# Editing a minibinder against a VapC family toxin

The target is a type II toxin-antitoxin system VapC family toxin from Sphaerotilaceae.

Target sequence: MNPLFTRGLDGEPLQWLLDTNIVSELCRPAPDGGVLRQYERHAASSGLPAPVWHELNFGCLRMPEGKRKSQLTEFLQMVIEPLPRLPYDGTAAMVHARLRAEMALQGRVMPLLDGQIAAVAIASGCTLVTRNVRDFASLPGLRLVNWFEDT

Starting minibinder: MKELKLFVFVRFTKKGLSIFVMPSDYEEEDEEEVLEEVEEIKDEVAERVREMIKKALGPNYKERYKKSKIYEFTLSKDGELTLR

Folding the sequences together gives this model.
Amino acid sequence: MNPLFTRGLDGEPLQWLLDTNIVSELCRPAPDGGVLRQYERHAASSGLPAPVWHELNFGCLRMPEGKRKSQLTEFLQMVIEPLPRLPYDGTAAMVHARLRAEMALQGRVMPLLDGQIAAVAIASGCTLVTRNVRDFASLPGLRLVNWFEDT
Amino acid sequence: MKELKLFVFVRFTKKGLSIFVMPSDYEEEDEEEVLEEVEEIKDEVAERVREMIKKALGPNYKERYKKSKIYEFTLSKDGELTLR
């Protein structure tokens, strides 16, 4: 865990990394109440893996021109861009390589993007916030939480 | 114009309030119309919410920097903005 290399909004220690499905939920017409409550509670200590920032912007940029695209563009600029983006750097790449090698020995393949996201979370010591806990389950060193299941 | 339900994301920063307004609880077939209506009123709503927060918290609203809030409002046909 390297909390000294990660900071949330206004210098708070970074604790949570948001997966794409969590960020996407915030801008839906009727977002899950648990996701809203947890984001409101934890936004100051939340950030994004750089691969998630890429996925969000690619999804927005490829949309047809129109008001929906404009609104999502503004949401990303106003709400999400202020959150720190954690890099897929050399440390994350080594973590990722070890995960992939271990999974390959078990006959398993993880999609490249999911592996990058997991590796950033492990390398930074943050908890990955995702709806898809099953996709990341059993990865050593990865802490997971699903804000959709907030009680 | 019909009633609009809104989410208002507020982030308290050292330089003031960052406010983003989006529609909520609308039907898919109404999306284009709803988004157009929000585009027309979002700046006014943001300014009204800013003033509401400053009035409710007084000069100490700046003590809340590092916080985020999501407010749920209804904007009536008469232009009245009400917390849900």

Every structure here, and every verdict on whether an edit helps, hurts or preserves binding, is computed rather than measured.

## 1. K66->N

K66->N is predicted to be indistinguishable from its parent, the starting design. In the binder's third strand, K66 forms a salt bridge with target E12 and a backbone hydrogen bond to target D10. Asparagine still rests against D10 but makes neither bond, and binder Y65 loses its own contact with D10. Those interactions appear dispensable, and the parent stays as it is.

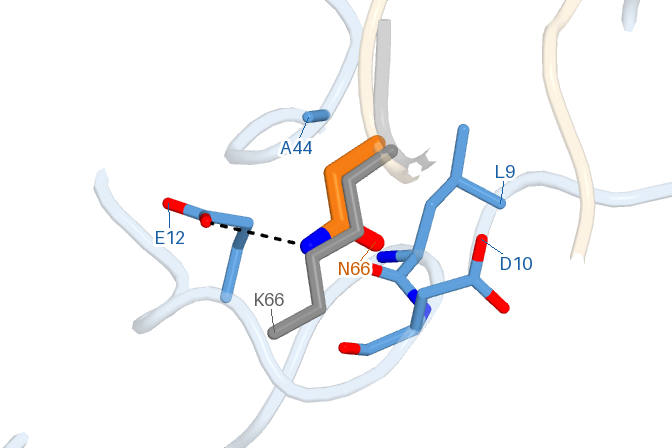
K66->N beside target L9, D10, E12 and A44, with the old side chain in gray, the new one in orange and target residues in blue. Only one of the repeated predictions is pictured each time, with dashes for its possible hydrogen bonds; only those that persist from model to model count as bonds in the text.

## 2. E36->Q

E36->Q in the binder leaves modelled binding as it is. Glutamate and glutamine at this first-helix position both lie against target K67. Binder E32 picks up a salt bridge with that lysine, which may make up for the missing charge. The edit is not kept.

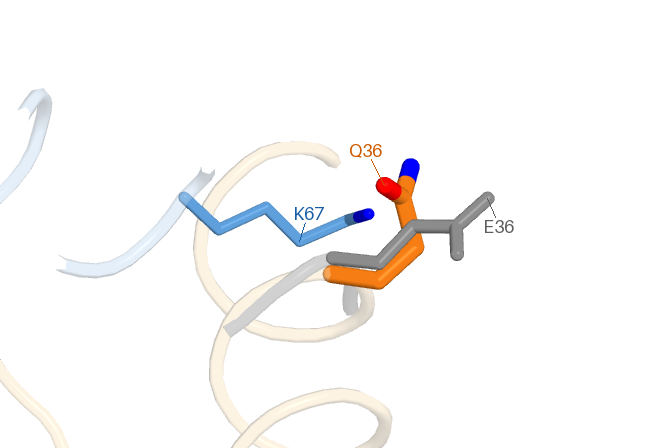
E36->Q next to target K67.

## 3. S68->T

S68->T gives what is expected to be a better binder. In the third strand, serine only grazes target E40 and A43, while threonine settles against A43. Its extra methyl group plausibly suits that small nonpolar side chain. Binder K66 loses its backbone hydrogen bond to target D10, but the variant still becomes the parent.

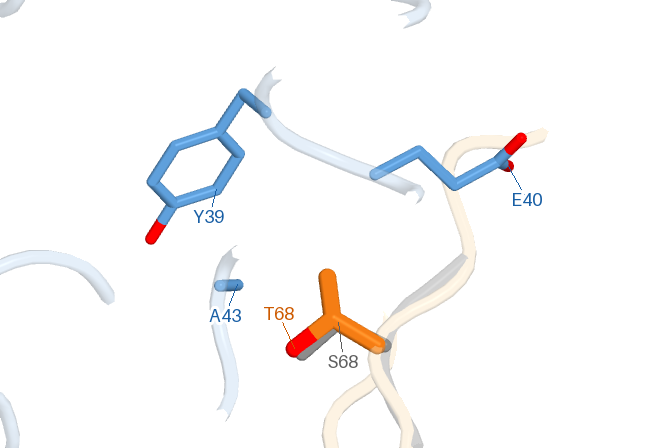
S68->T with target Y39, E40 and A43.

## 4. F20->K

In silico, F20->K lowers affinity sharply. F20 projects from the second strand onto a target helix, meeting E74 and the hydrophobic F75, M78 and V79. Lysine reaches the same residues and adds a salt bridge with E74, while binder F9 and M22 gain contacts with target Y39 and F75 respectively.

The likely problem is that a flexible, charged chain replaces an aromatic ring on a greasy surface. A salt bridge may not repay the cost of drawing that charge out of water. The parent keeps F20.

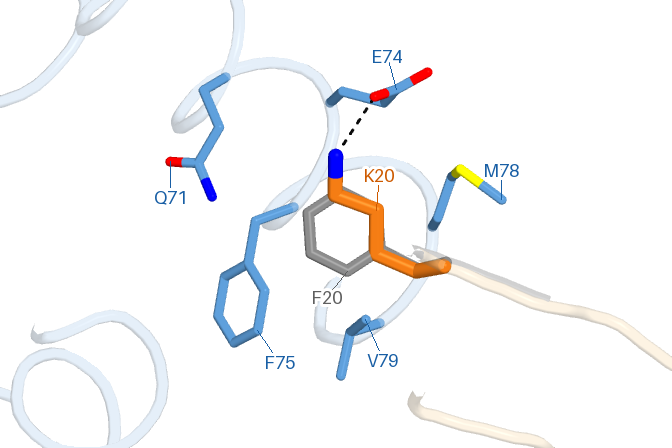
F20->K among target Q71, E74, F75, M78 and V79.

## 5. L35->W

L35->W is predicted to bind more loosely than the parent. Leucine in the first helix nestles against target K67 and R68, whose long side chains offer nonpolar surface below their charged tips. Tryptophan gives up both for contact and a backbone hydrogen bond with target Q71, and binder K66 gains a salt bridge with target E12. The ring may be too bulky for leucine's place, and the edit is dropped.

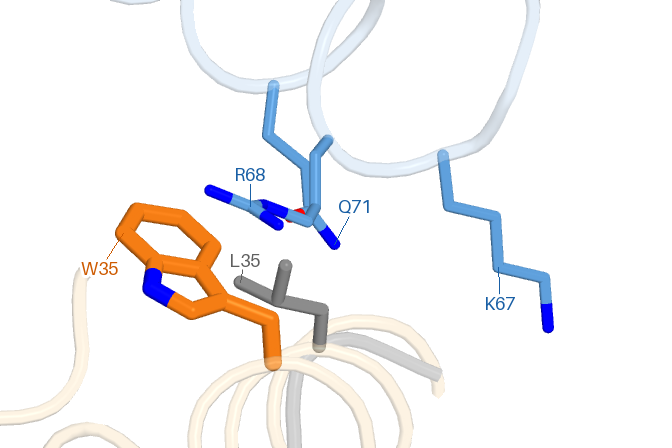
L35->W with target K67, R68 and Q71.

## 6. S24->L

S24->L leaves computed binding unchanged. This loop position only skims target P29 with either side chain, so the added hydrophobic bulk seems to find little to cover. Binder F9 loses contact with target F75, and binder K69 no longer lies against target E40, at no evident cost. The parent keeps serine.

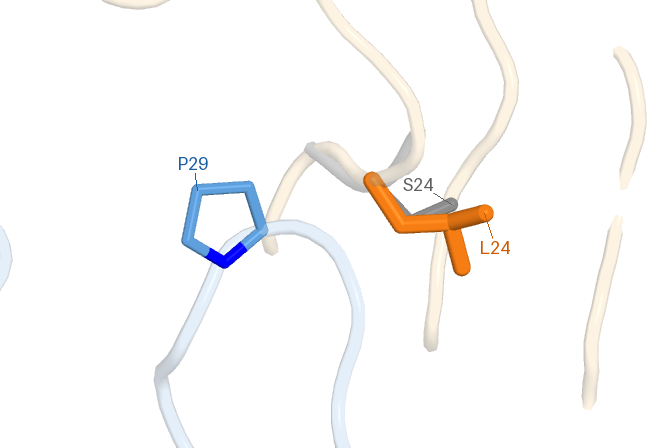
S24->L near target P29.

## 7. L35->E

L35->E makes a worse binder in the predictions. A negative charge looks like a natural partner for target K67 and R68, but glutamate forms no salt bridge and keeps contact only with R68. Tryptophan also lost K67, which suggests that leucine's fit against both residues matters more than size or complementary charge. L35 stays.

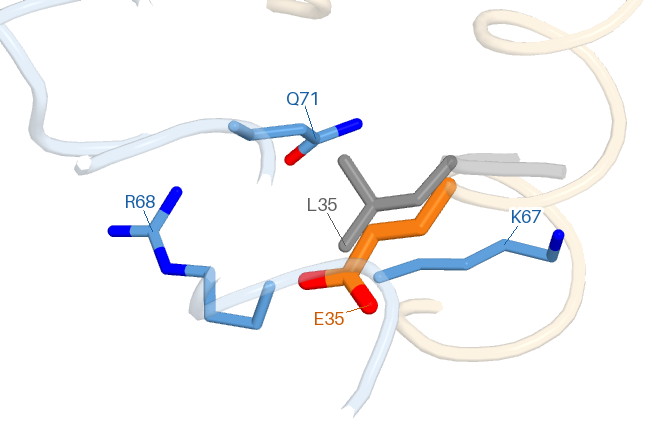
L35->E beside target K67, R68 and Q71.

## 8. K42->F

In silico, K42->F should not alter affinity. The first-helix lysine gives up its salt bridge with target E74, and phenylalanine leans on target M78 instead. Binder E39 also gains a salt bridge with target K67. The gains and the loss may roughly cancel, and the parent is unchanged.

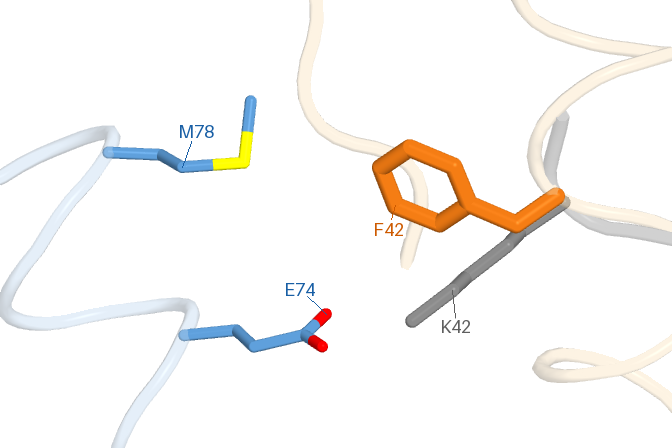
K42->F with target E74 and M78.

## 9. K66->G

K66->G is predicted to bind more tightly than the parent. In that parent, the third-strand lysine touches target D10 and hydrogen-bonds to its backbone. Glycine merely brushes target L9, D10 and A44, and binder F9 loses its contact with target F75.

The contacts do not explain the gain. Since asparagine was neutral here, albeit in an earlier parent, glycine's backbone freedom or lack of bulk is a better guess than charge removal alone. The edit joins T68 in the new parent.

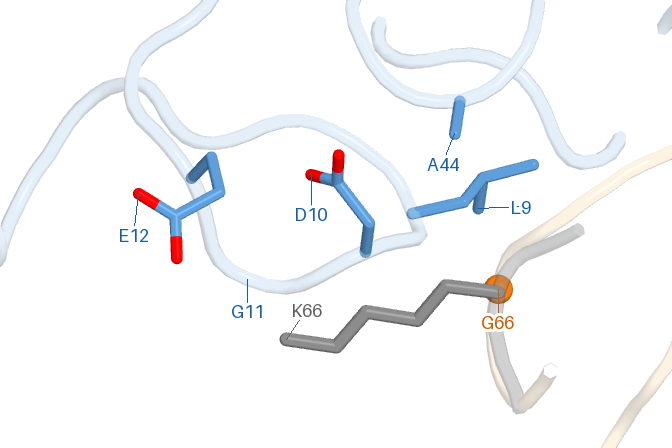
K66->G with target L9, D10, G11, E12 and A44.

## 10. E36->A

E36->A preserves modelled binding. Even alanine maintains this helix position's contact with target K67, so glutamate's charge and length appear unnecessary. The edit is not carried forward.

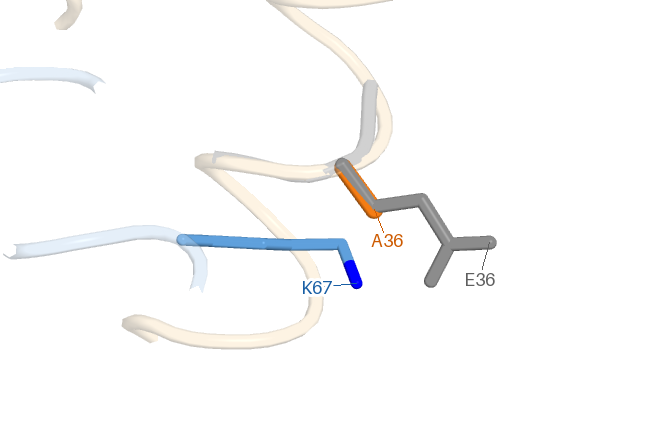
E36->A next to target K67.

## 11. M22->T

M22->T is expected to be a neutral change. In the second strand, methionine's contact with target C27 gives way to a hydrogen bond from threonine to target Q71, and binder F9 reaches target L26. This looks like an even trade, and the parent retains methionine.

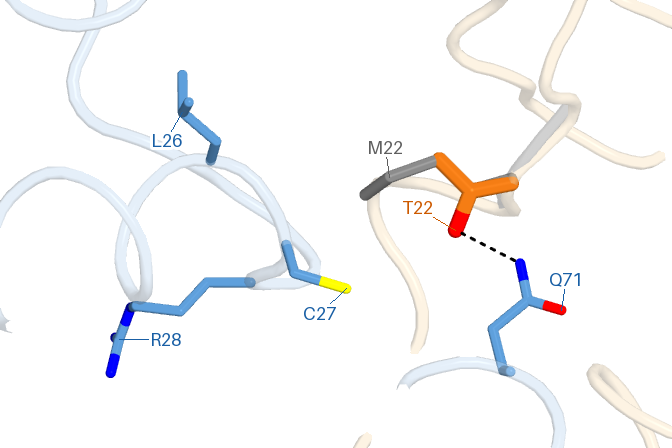
M22->T among target L26, C27, R28 and Q71.

## 12. K69->L

By computation, K69->L should leave affinity where it is. The third-strand lysine lies against target E40 and forms a salt bridge with it, whereas leucine hardly reaches it. That ion pair seems to contribute little overall, as is common where water competes for the charges. The parent stands.

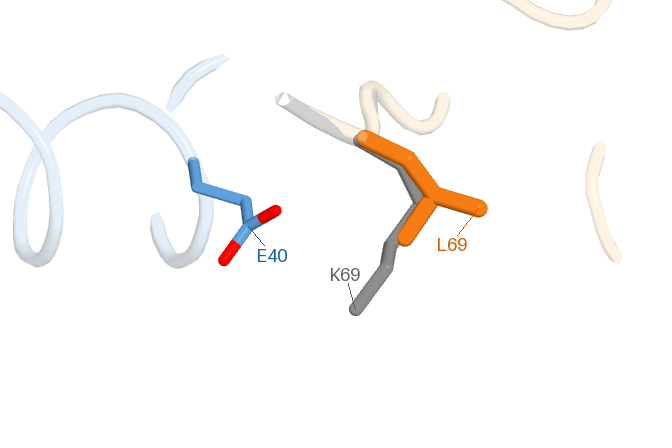
K69->L beside target E40.

## 13. E32->D

E32->D is predicted to bind much like the parent. Both acidic side chains make only glancing contact with target K67 from the first helix, so shortening this one probably has little to disturb. The edit is set aside.

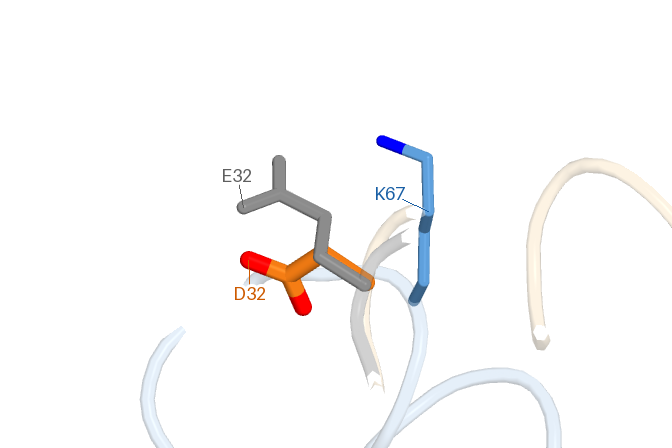
E32->D near target K67.

## 14. E31->R

E31->R leaves computed binding about the same. Glutamate in the first helix is only just within reach of target R68, and arginine makes no lasting contact with the target. The charge reversal is presumably tolerated because it lies at the fringe of the interface. E31 stays.

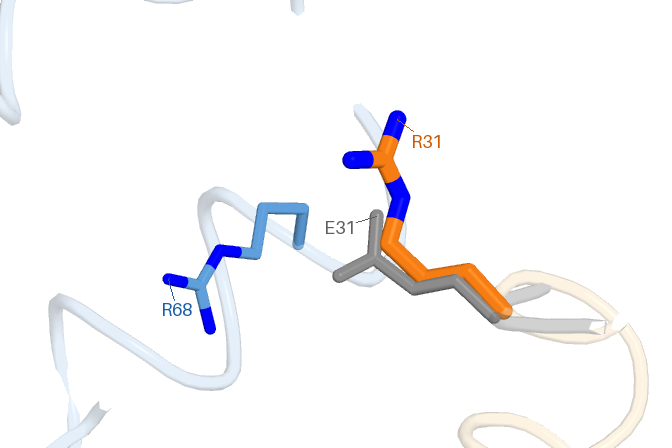
E31->R near target R68.

## 15. E36->Q

E36->Q, now in a parent carrying T68 and G66, is again a neutral change in the predictions. Glutamine stays against target K67 and this time hydrogen-bonds to it. With alanine tolerated too, the position appears to care little about polar bonding. The parent is unchanged.

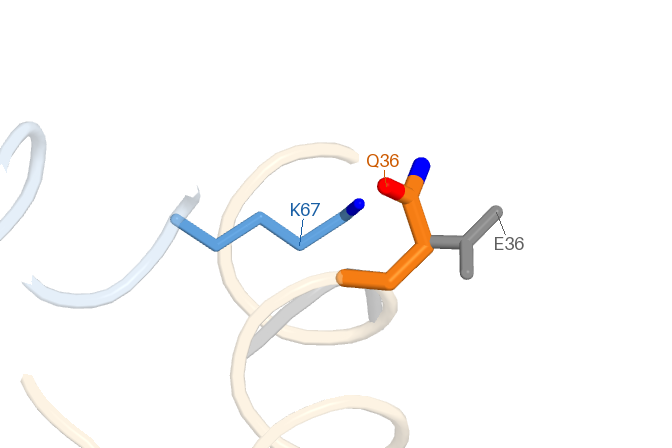
E36->Q with target K67.

## 16. F7->I

In silico, F7->I should raise affinity. In the first strand, phenylalanine touches target P31 and L36. The smaller isoleucine keeps only P31, but binder I70 now meets target L36 and binder F9 meets target L26.

Removing the ring may let these neighbours settle closer, and a beta-branched residue generally suits a strand. The L26 contact is unlikely to be the whole reason, since it also appeared with the neutral M22->T. This variant becomes the parent.

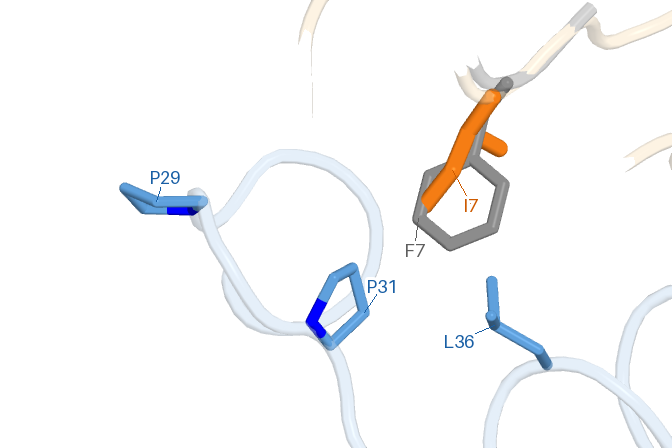
F7->I with target P29, P31 and L36.

## 17. F20->Y

F20->Y is predicted to be on a par with the parent. Tyrosine preserves the second strand's contacts with target E74, F75, M78 and V79 and adds a hydrogen bond to the backbone of target Q71. Binder L35 also reaches Q71, while binder F9 loses target L26. Set beside the lysine result, this suggests that the ring does the useful work. The parent keeps phenylalanine.

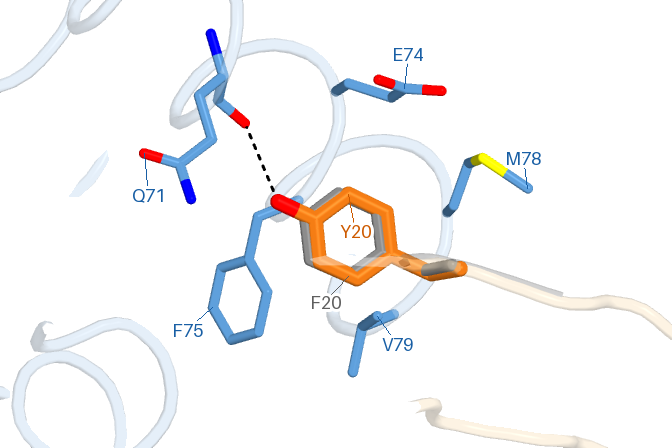
F20->Y among target Q71, E74, F75, M78 and V79.

## 18. I19->L

I19->L leaves modelled binding as it is. Either second-strand side chain scarcely meets target M78, so this conservative swap probably changes little that the target encounters. It is not kept.

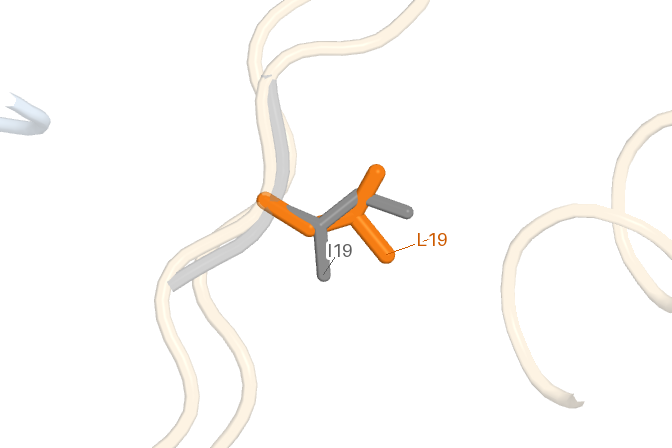
I19->L, with no target residue close enough to be drawn.

## The resulting design

The best design overall carries F7->I/K66->G/S68->T. It is predicted to bind far better than the start, and its interface is modelled with confidence.

Final sequence: MKELKLIVFVRFTKKGLSIFVMPSDYEEEDEEEVLEEVEEIKDEVAERVREMIKKALGPNYKERYGKTKIYEFTLSKDGELTLR

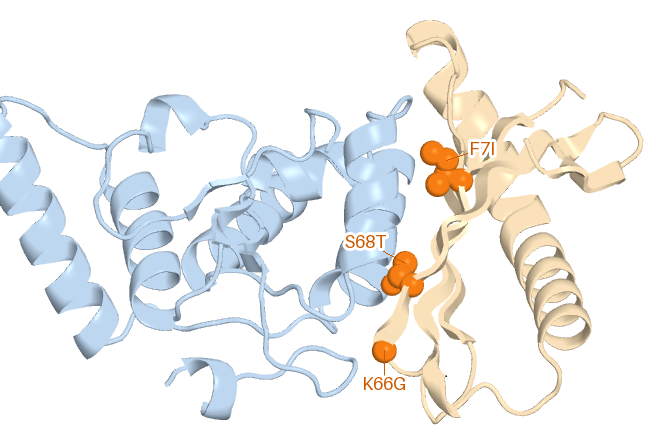
The final complex, with the target in pale blue, the binder in pale orange and the side chains that differ from the start as orange spheres.

## What this target wants from a binder

The predictions favor a hydrophobic centre with well-fitted side chains. Binder position 20 does well with an aromatic ring, phenylalanine or tyrosine, over target F75, M78 and V79. Position 35 prefers leucine against target K67 and R68 to either alternative tried. Binder F9 covers target L26, Y39, F75 and V79, while binder R11, D25 and I70 make hydrogen bonds involving backbone atoms with target M78, P29 and E40 respectively. These last positions were never edited, so their importance is inferred from structure alone.

Around that centre, the predictions favor compact residues in the binder's strands: isoleucine at 7 against target P31, threonine at 68 against target A43, and glycine at 66 near target D10.

They argue against lysine at binder position 20 and against tryptophan or glutamate at 35. They also give little reason to chase individual salt bridges or hydrogen bonds. Binder positions 36, 42 and 69 can each lose their charge with little change in predicted binding, and a new polar bond does not rescue a side chain that seems poorly suited to the surface beneath it.